# Reshaping a nanobody against ribosome hibernation promoting factor

The target is ribosome hibernation promoting factor from Bacteroidota, possibly a single domain of it. The site spans a sheet of strands, nearby loops and an adjoining helix, mixing charged side chains with hydrophobic patches.

Target sequence: MKVHTEAVQFKADQKLINFIEKRLAKMEQYFDRIIEARVILKLENSGQIKDKVAEVSLSVPGDTIFVKETNKSFEASIDGAADALKRQLLKYKEKVKGY

Starting nanobody (VHH, 126 residues): QVQLQESGGGLVQPGGSLRLSCAASGFTFSKDYMYWVRQAPEKGLEWVSTISEDGRYTYYKDSVKGRFTVSRDNAKNTLYLQMNSLKPEDAAQYYCAKPDEETENTSVFSLVNLYRGQGTQVTVSS

Here is the predicted structure of the unmutated complex.
Amino acid sequence: MKVHTEAVQFKADQKLINFIEKRLAKMEQYFDRIIEARVILKLENSGQIKDKVAEVSLSVPGDTIFVKETNKSFEASIDGAADALKRQLLKYKEKVKGY
Amino acid sequence: QVQLQESGGGLVQPGGSLRLSCAASGFTFSKDYMYWVRQAPEKGLEWVSTISEDGRYTYYKDSVKGRFTVSRDNAKNTLYLQMNSLKPEDAAQYYCAKPDEETENTSVFSLVNLYRGQGTQVTVSS
Repeated sequence: MKVHTEAVQFKADQKLINFIEKRLAKMEQYFDRIIEARVILKLENSGQIKDKVAEVSLSVPGDTIFVKETNKSFEASIDGAADALKRQLLKYKEKVKGY
Repeated sequence: QVQLQESGGGLVQPGGSLRLSCAASGFTFSKDYMYWVRQAPEKGLEWVSTISEDGRYTYYKDSVKGRFTVSRDNAKNTLYLQMNSLKPEDAAQYYCAKPDEETENTSVFSLVNLYRGQGTQVTVSS
């Protein structure tokens, strides 16, 4: 699975990029026909504590799953996005299985 | 109650343009990511475009990138899709959509669990 990561108006360090790629690669354990993942990292300038935004899109046959997660750190946002993707992949797998 | 109403579809020649609109009510439009999806007669639902709550970030399916432009006017609770250089394969019923799964920190969209309007037909022929 290819993972593409972009940061908007800042430079993500290699440790963060590696963390994202490792975490999202685990999604293949839940569904084995994932085409690609795209990640966009953003900072919200709202003064809120939870201002690290991760937007993750996951392409599978017949669907694109998009998750927006906001948290105190990008790592926490990626963890939350991965949890949401797992739920959606399991739902998708169940609906496809019934056909 | 959430209501989404699409309009602006029609018949155009290949290479033509259309602008779709989606009037939203019953939720705080300006706080939600919004989506365009479409369905052709021989296909299932297909994601087309995504726009962030403030319009700063836009995303497109690869096959429409460079031809379609999504936008929003939060003062009018309206979502738009400008479609240029239309091809026969773009012919479909077009829907605006919002996700059914949202929490304080998480927003999720997928084709299997979306809330959408009635749609507007885009036909590309002759």

Numbering runs sequentially along each chain and follows no antibody scheme. All structures and binding effects here are computed, not measured, and may be mistaken.

In the starting model, the binder's CDR3 pairs backbone to backbone with a target strand at Phe66, Lys68 and Thr70, while tyrosines from CDR1 and CDR2 cover the sheet around target Lys42 and Glu55. This design is the first lead, and each mutant is made from the current lead.

## 1. p.Asn105Arg

Binder Asn105, in CDR3, shares a backbone hydrogen bond with target Thr70. In the prediction, the arginine mutant looks like a far worse binder than the starting design, which stays the lead. No reliable pose emerges, so contacts cannot explain the drop.

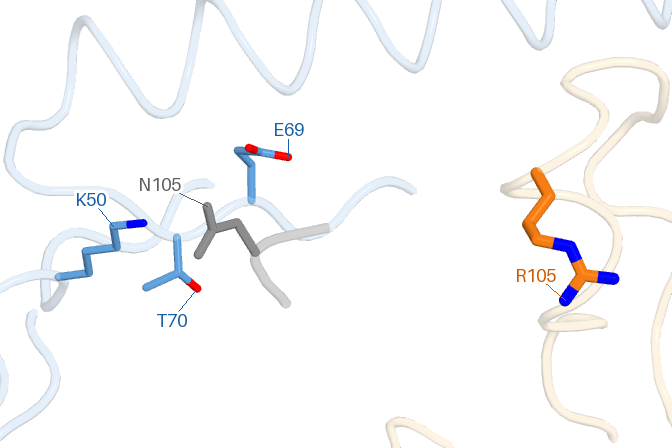
The p.Asn105Arg mutant laid onto the earlier pose, with the old side chain gray, the new one orange, and target Lys50, Glu69 and Thr70 blue. Throughout, dashed lines are the polar contacts of just the one model drawn; the text goes by what most predictions agree on, which may be fewer bonds.

## 2. p.Thr106His

Next along CDR3, Thr106 rests against target Glu69 and hydrogen-bonds to it. The histidine mutant is predicted to bind more tightly than the current lead and takes its place.

His106 keeps both interactions. Binder Asn105 now also leans on target Thr70, while binder Glu53 loses its salt bridge to target Lys68. The ring may offer the glutamate a broader surface while remaining a hydrogen-bond partner.

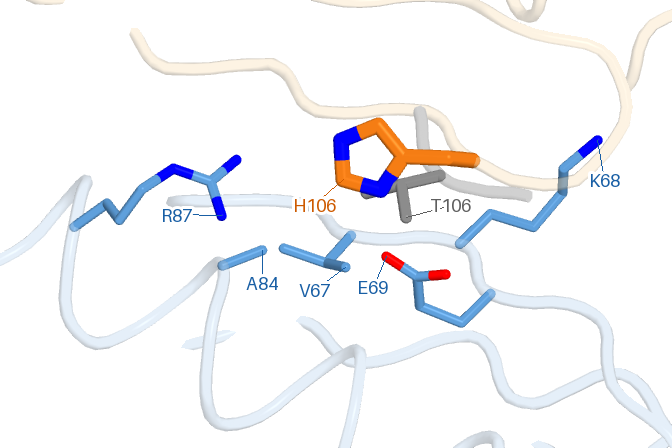
The p.Thr106His replacement beside target Val67, Lys68 and Glu69.

## 3. p.Glu53Asp + p.His106Thr + p.Val112Ala

Glu53 in CDR2 only grazes target Lys68. In CDR3, His106 engages target Glu69, and Val112 nestles against target Asp63, Tyr92 and Lys95, its backbone hydrogen-bonded to that lysine. Together the replacements decrease predicted affinity, and none is kept.

Asp53 forms a salt bridge with target Lys68 and Thr106 still holds target Glu69, but Ala112 has no lasting contact. Binder Asn105 loses its packing against target Thr70, and binder Asn113 its hydrogen bond to target Lys95. Weaker CDR3 packing may outweigh the salt bridge, though the effects are not separated.

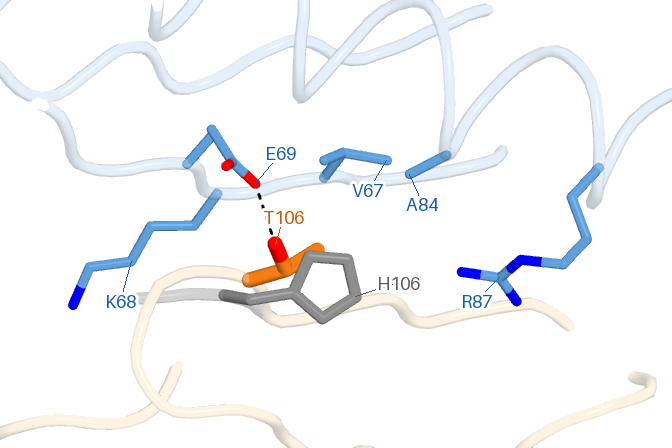
The p.His106Thr replacement beside target Val67, Lys68 and Glu69.

## 4. p.Val112Leu

Binder Val112, against target Asp63, Tyr92 and Lys95, grows by one carbon. The modelled mutant looks like a better binder than the current lead, so Leu112 is carried forward with His106.

Leucine keeps the same partners and backbone hydrogen bond. Its extra reach probably fills more of the space beside the tyrosine ring and the lysine's hydrocarbon stem.

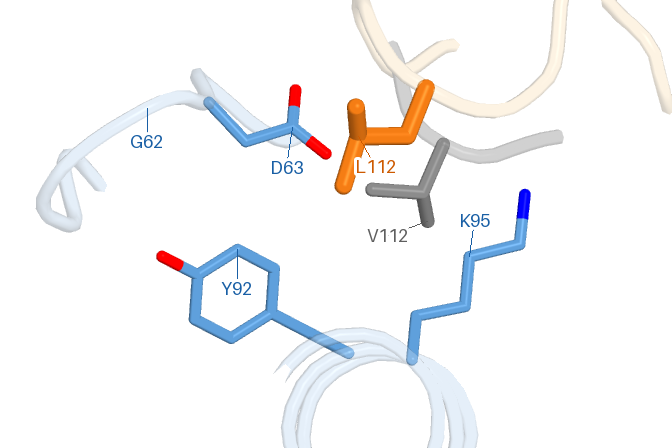
The p.Val112Leu replacement among target Asp63, Tyr92 and Lys95.

## 5. p.His106Thr + p.Ser110Thr + p.Leu112Asp

These positions all lie in CDR3: His106 touches target Glu69, Ser110 meets target Ile65, and Leu112 sits among target Asp63, Tyr92 and Lys95. The mutant is computed to bind far less tightly than the current lead and is dropped.

Its placement on the target is uncertain. A carboxylate in place of leucine, close to acidic target Asp63, is a plausible cause, but the combination does not isolate it.

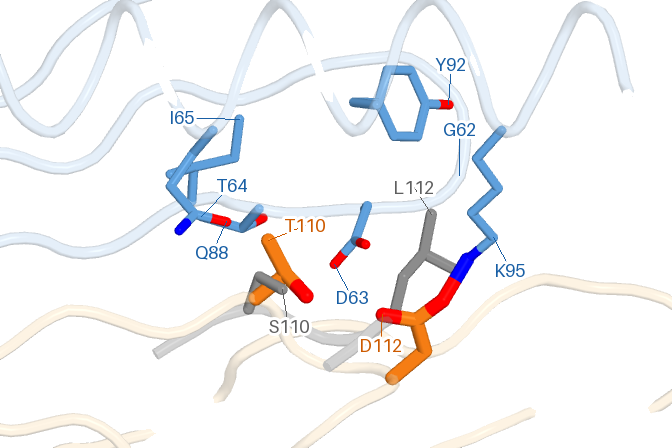
The p.Ser110Thr and p.Leu112Asp replacements with target Asp63, Ile65, Gln88, Tyr92 and Lys95.

## 6. p.Tyr59Ile

Tyr59 in CDR2 lies across target Ile40 and Glu55 and hydrogen-bonds to the glutamate. The replacement sharply decreases predicted affinity, leaving the lead unchanged.

Ile59 keeps no stable hold on the target. Hydrophobicity alone seems insufficient here, since isoleucine lacks both the reach of the ring and its hydroxyl.

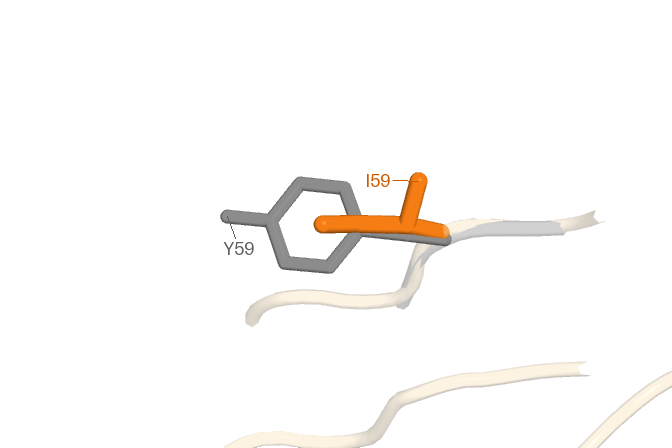
The p.Tyr59Ile replacement with the old binder laid onto the new pose and no target residue near enough to draw.

## 7. p.Leu112Ala

This replacement trims binder Leu112, which contacts target Asp63, Tyr92 and Lys95, to a methyl group. The mutant looks like a worse binder than the current lead in the model, and leucine stays.

Ala112 merely brushes target Asp63 and Lys95 and no longer reaches Tyr92. The predicted order of leucine over both valine and alanine suggests that this patch rewards nonpolar bulk.

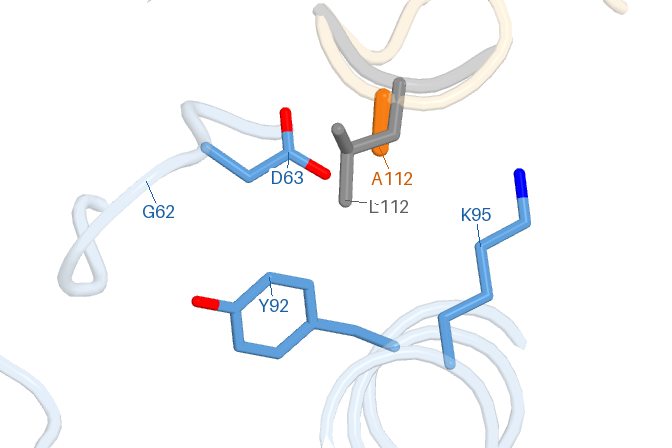
The p.Leu112Ala replacement among target Asp63, Tyr92 and Lys95.

## 8. p.Ser107Asp

Ser107 in CDR3 lies against target Lys68, their backbones hydrogen-bonded. The aspartate mutant is expected to bind much less tightly than the current lead and is set aside.

There is no dependable pose to inspect. Despite the neighboring lysine, a charge may be costly to bury along the paired strands, or may be repelled by target Glu69.

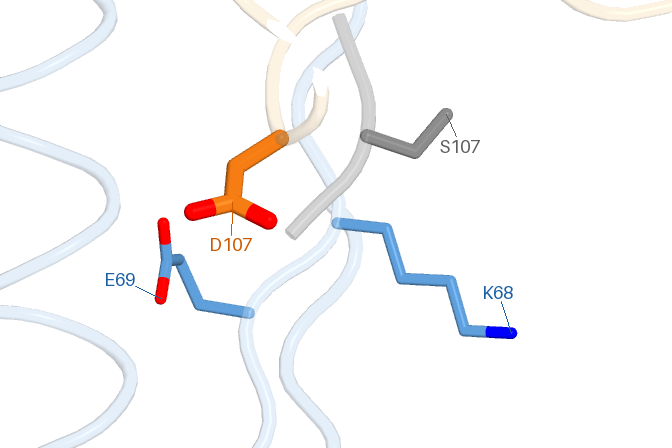
The p.Ser107Asp replacement next to target Lys68 and Glu69.

## 9. p.Val108Ser

Val108 in CDR3 touches both Val67 on the target strand and Gln88 on the target helix. The change greatly decreases computed affinity, so valine is retained.

The mutant cannot be placed with confidence. A small polar group probably fills the seam between strand and helix less well than a branched hydrocarbon.

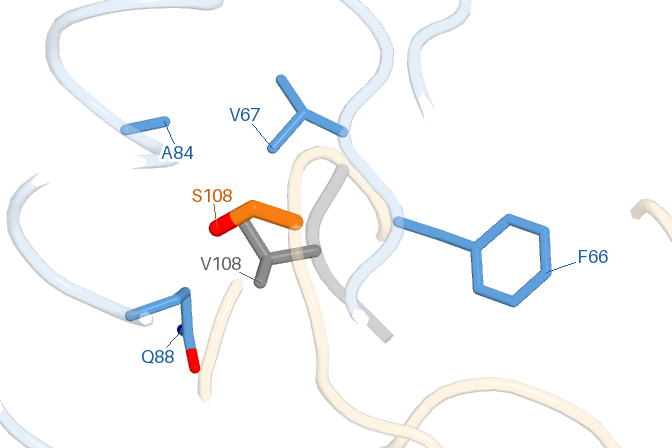
The p.Val108Ser replacement near target Val67, Ala84 and Gln88.

## 10. p.Ser110Gly

Binder Ser110, which rests on target Ile65, loses its side chain. The mutant looks like a far worse binder than the current lead by prediction and is discarded.

No trustworthy pose results. Glycine may both remove packing and loosen a stretch of CDR3 that has to lie along the target strand.

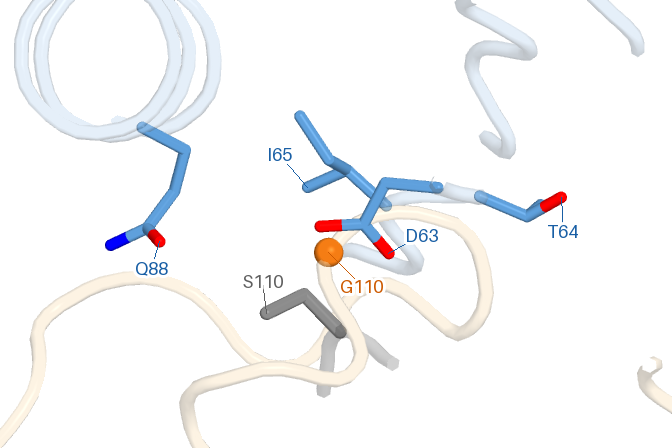
The p.Ser110Gly mutant laid onto the earlier pose, near target Thr64, Ile65 and Gln88.

## 11. p.Asn105Arg + p.Ser110Thr + p.Leu114Ala

In CDR3, Asn105 touches target Thr70 and pairs with its backbone, Ser110 meets target Ile65, and Leu114 has no persistent target contact. This mutant is predicted to bind more tightly than the current lead, and all three replacements are carried forward.

Arg105 keeps the Thr70 interactions and reaches a target loop, hydrogen-bonding to Gln48 and lying against Lys50. Thr110 touches target Gln88 as well as Ile65, while Ala114 remains unengaged. Since p.Asn105Arg fares badly on its own in the starting design, its effect seems to depend on the surrounding sequence. No single replacement can take the credit.

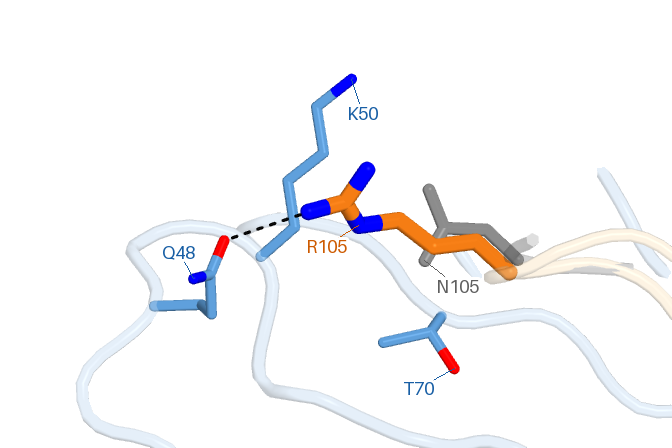
The p.Asn105Arg replacement with target Gln48, Lys50 and Thr70.

## 12. p.Tyr57Glu

Tyr57 in CDR2 leans on target Lys42. Changing it to glutamate decreases modelled affinity, and the lead stands.

Glu57 hardly reaches the lysine and forms no salt bridge. Binder Tyr59 also loses its hydrogen bond to target Lys42 and its packing against target Glu55. The ring probably supports this cluster better than a flexible opposite charge does.

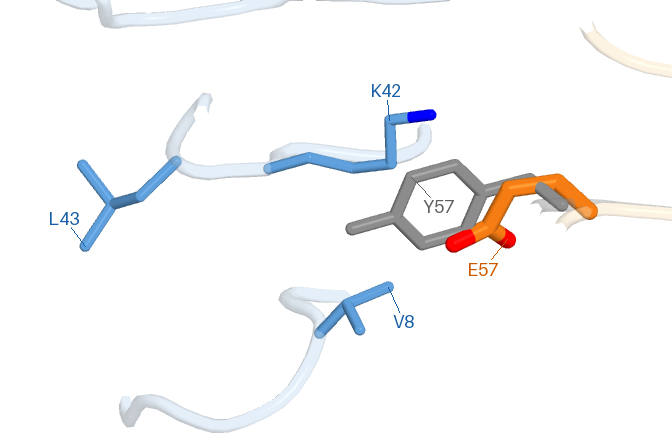
The p.Tyr57Glu replacement near target Val8, Lys42 and Leu43.

## 13. p.Arg105Leu

Binder Arg105 contacts target Gln48, Lys50 and Thr70. As computed, the leucine mutant looks like a much worse binder than the current lead, so arginine stays.

The pose is too uncertain to assign contacts. Leucine lacks the side-chain hydrogen-bonding ability of both asparagine and arginine, which may matter in these polar surroundings.

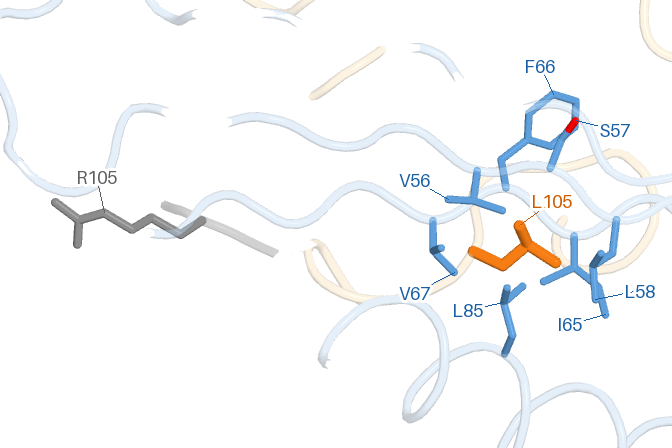
The p.Arg105Leu mutant laid onto the earlier pose, with target Ile65, Phe66 and Val67 among the residues drawn.

## 14. p.Glu101Asp

Glu101 in CDR3 forms a salt bridge with Arg87 on the target helix. The aspartate mutant is predicted to bind far less tightly than the current lead and is not kept.

No reliable complex emerges. The charge is unchanged, so the shorter side chain may be unable to reach the arginine without distorting the loop.

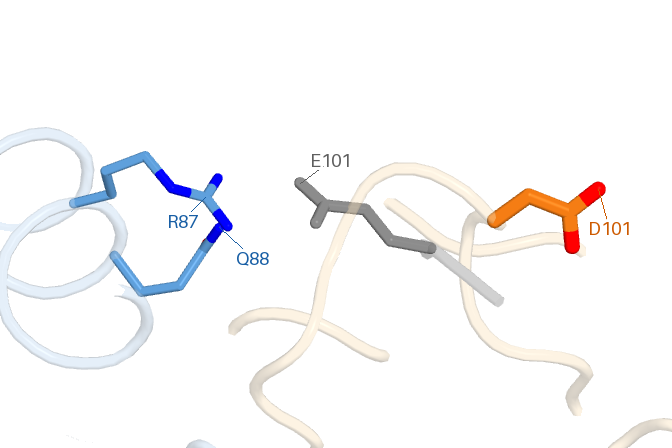
The p.Glu101Asp mutant laid onto the earlier pose, beside target Arg87 and Gln88.

## 15. p.Val108Ser

This replacement recurs in the newer lead, where binder Val108 rests against target Gln88. It again decreases predicted affinity by a wide margin and is dropped.

This time contacts can be read: Ser108 touches target Val67 and Gln88, and hydrogen-bonds to the glutamine through backbone and side chain. Binder Leu111 trades packing against target Asp63 for Phe66, binder Ser107 loses its packing against target Lys68, and binder Tyr59 loses its bond to target Lys42. The new hydrogen bonds apparently do not repay these shifts and the lost nonpolar surface.

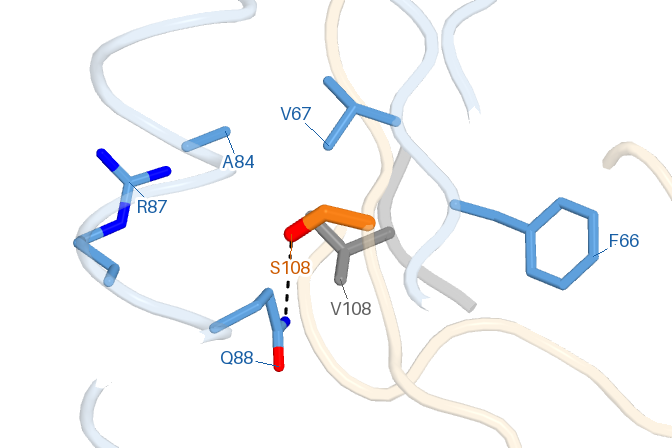
The p.Val108Ser replacement with target Phe66, Val67, Arg87 and Gln88.

## 16. p.Leu111Ile

Leu111 in CDR3 lies against target Asp63 and Thr64, and its backbone hydrogen-bonds to both. In the model, the mutant looks like neither a better nor a worse binder than the current lead, which is retained.

Ile111 preserves those bonds and the packing with target Thr64, though not with Asp63. Binder Glu102 gains a salt bridge to target Lys68. The position may tolerate a similar side chain because much of its grip comes from the backbone.

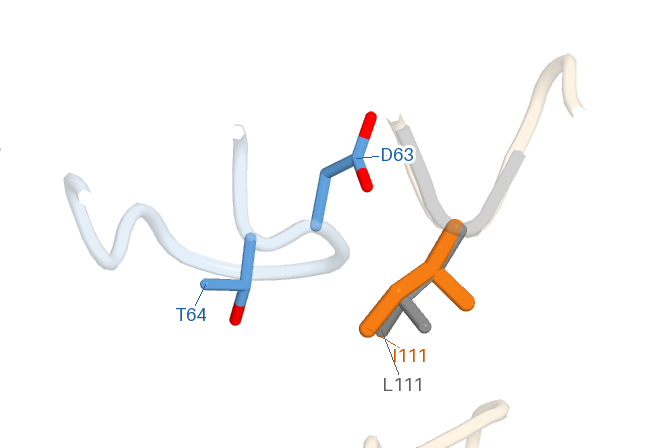
The p.Leu111Ile replacement beside target Asp63 and Thr64.

## 17. p.Leu112Asn

In the current lead, binder Leu112 touches target Asp63 and Tyr92, with a backbone hydrogen bond to the aspartate. The asparagine mutant is expected to bind far less tightly, and leucine stays.

Asn112 adds hydrogen bonds to target Asp63 and the backbone of target Gly62, but leaves Tyr92. Elsewhere, binder Tyr57 meets target Val8, and binder Asp62 and Glu102 form salt bridges with target Arg38 and Lys68, respectively. Binder Tyr33 loses contact with target Lys68, and binder Tyr59 loses its bonds to target Lys42 and Glu55. Asparagine is close to leucine in size, so nonpolar character probably matters as well as bulk.

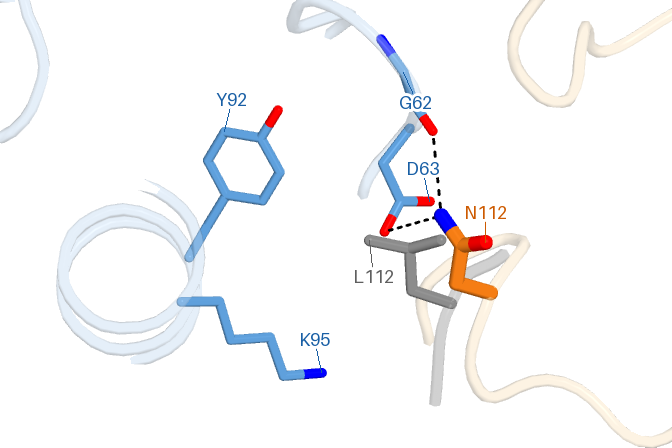
The p.Leu112Asn replacement among target Gly62, Asp63, Tyr92 and Lys95.

## The resulting design

The best design overall is mutant 11, which carries p.Asn105Arg + p.Thr106His + p.Ser110Thr + p.Val112Leu + p.Leu114Ala. It is predicted to bind far better than the starting nanobody, and its interface is modelled with confidence.

Final sequence: QVQLQESGGGLVQPGGSLRLSCAASGFTFSKDYMYWVRQAPEKGLEWVSTISEDGRYTYYKDSVKGRFTVSRDNAKNTLYLQMNSLKPEDAAQYYCAKPDEETERHSVFTLLNAYRGQGTQVTVSS

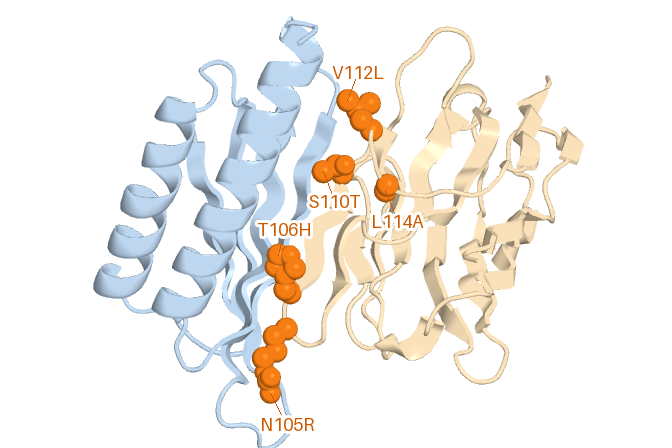
The final complex, with the target pale blue, the binder pale orange and side chains that differ from the start as orange spheres.

## What this target wants

The predictions favor a CDR3 whose backbone pairs with target Thr64, Phe66, Lys68 and Thr70. Along it, they prefer nonpolar side chains toward the helix: Val108 against target Gln88 and Leu112 against target Tyr92. They also favor His106 at target Glu69 and the full length of Glu101 toward target Arg87, while binder position 111 accepts leucine or isoleucine. Binder Arg105 and Thr110 are supported only as a set with Ala114. In CDR2, the preference is for tyrosines at 57 and 59, covering target Ile40, Lys42 and Glu55.

The predictions disfavor serine at binder position 108, small or polar residues at 112, aspartate at 101 or 107, glycine at 110, leucine at 105, and loss of those CDR2 rings. In these models, extra hydrogen bonds and salt bridges do not make up for lost hydrophobic packing.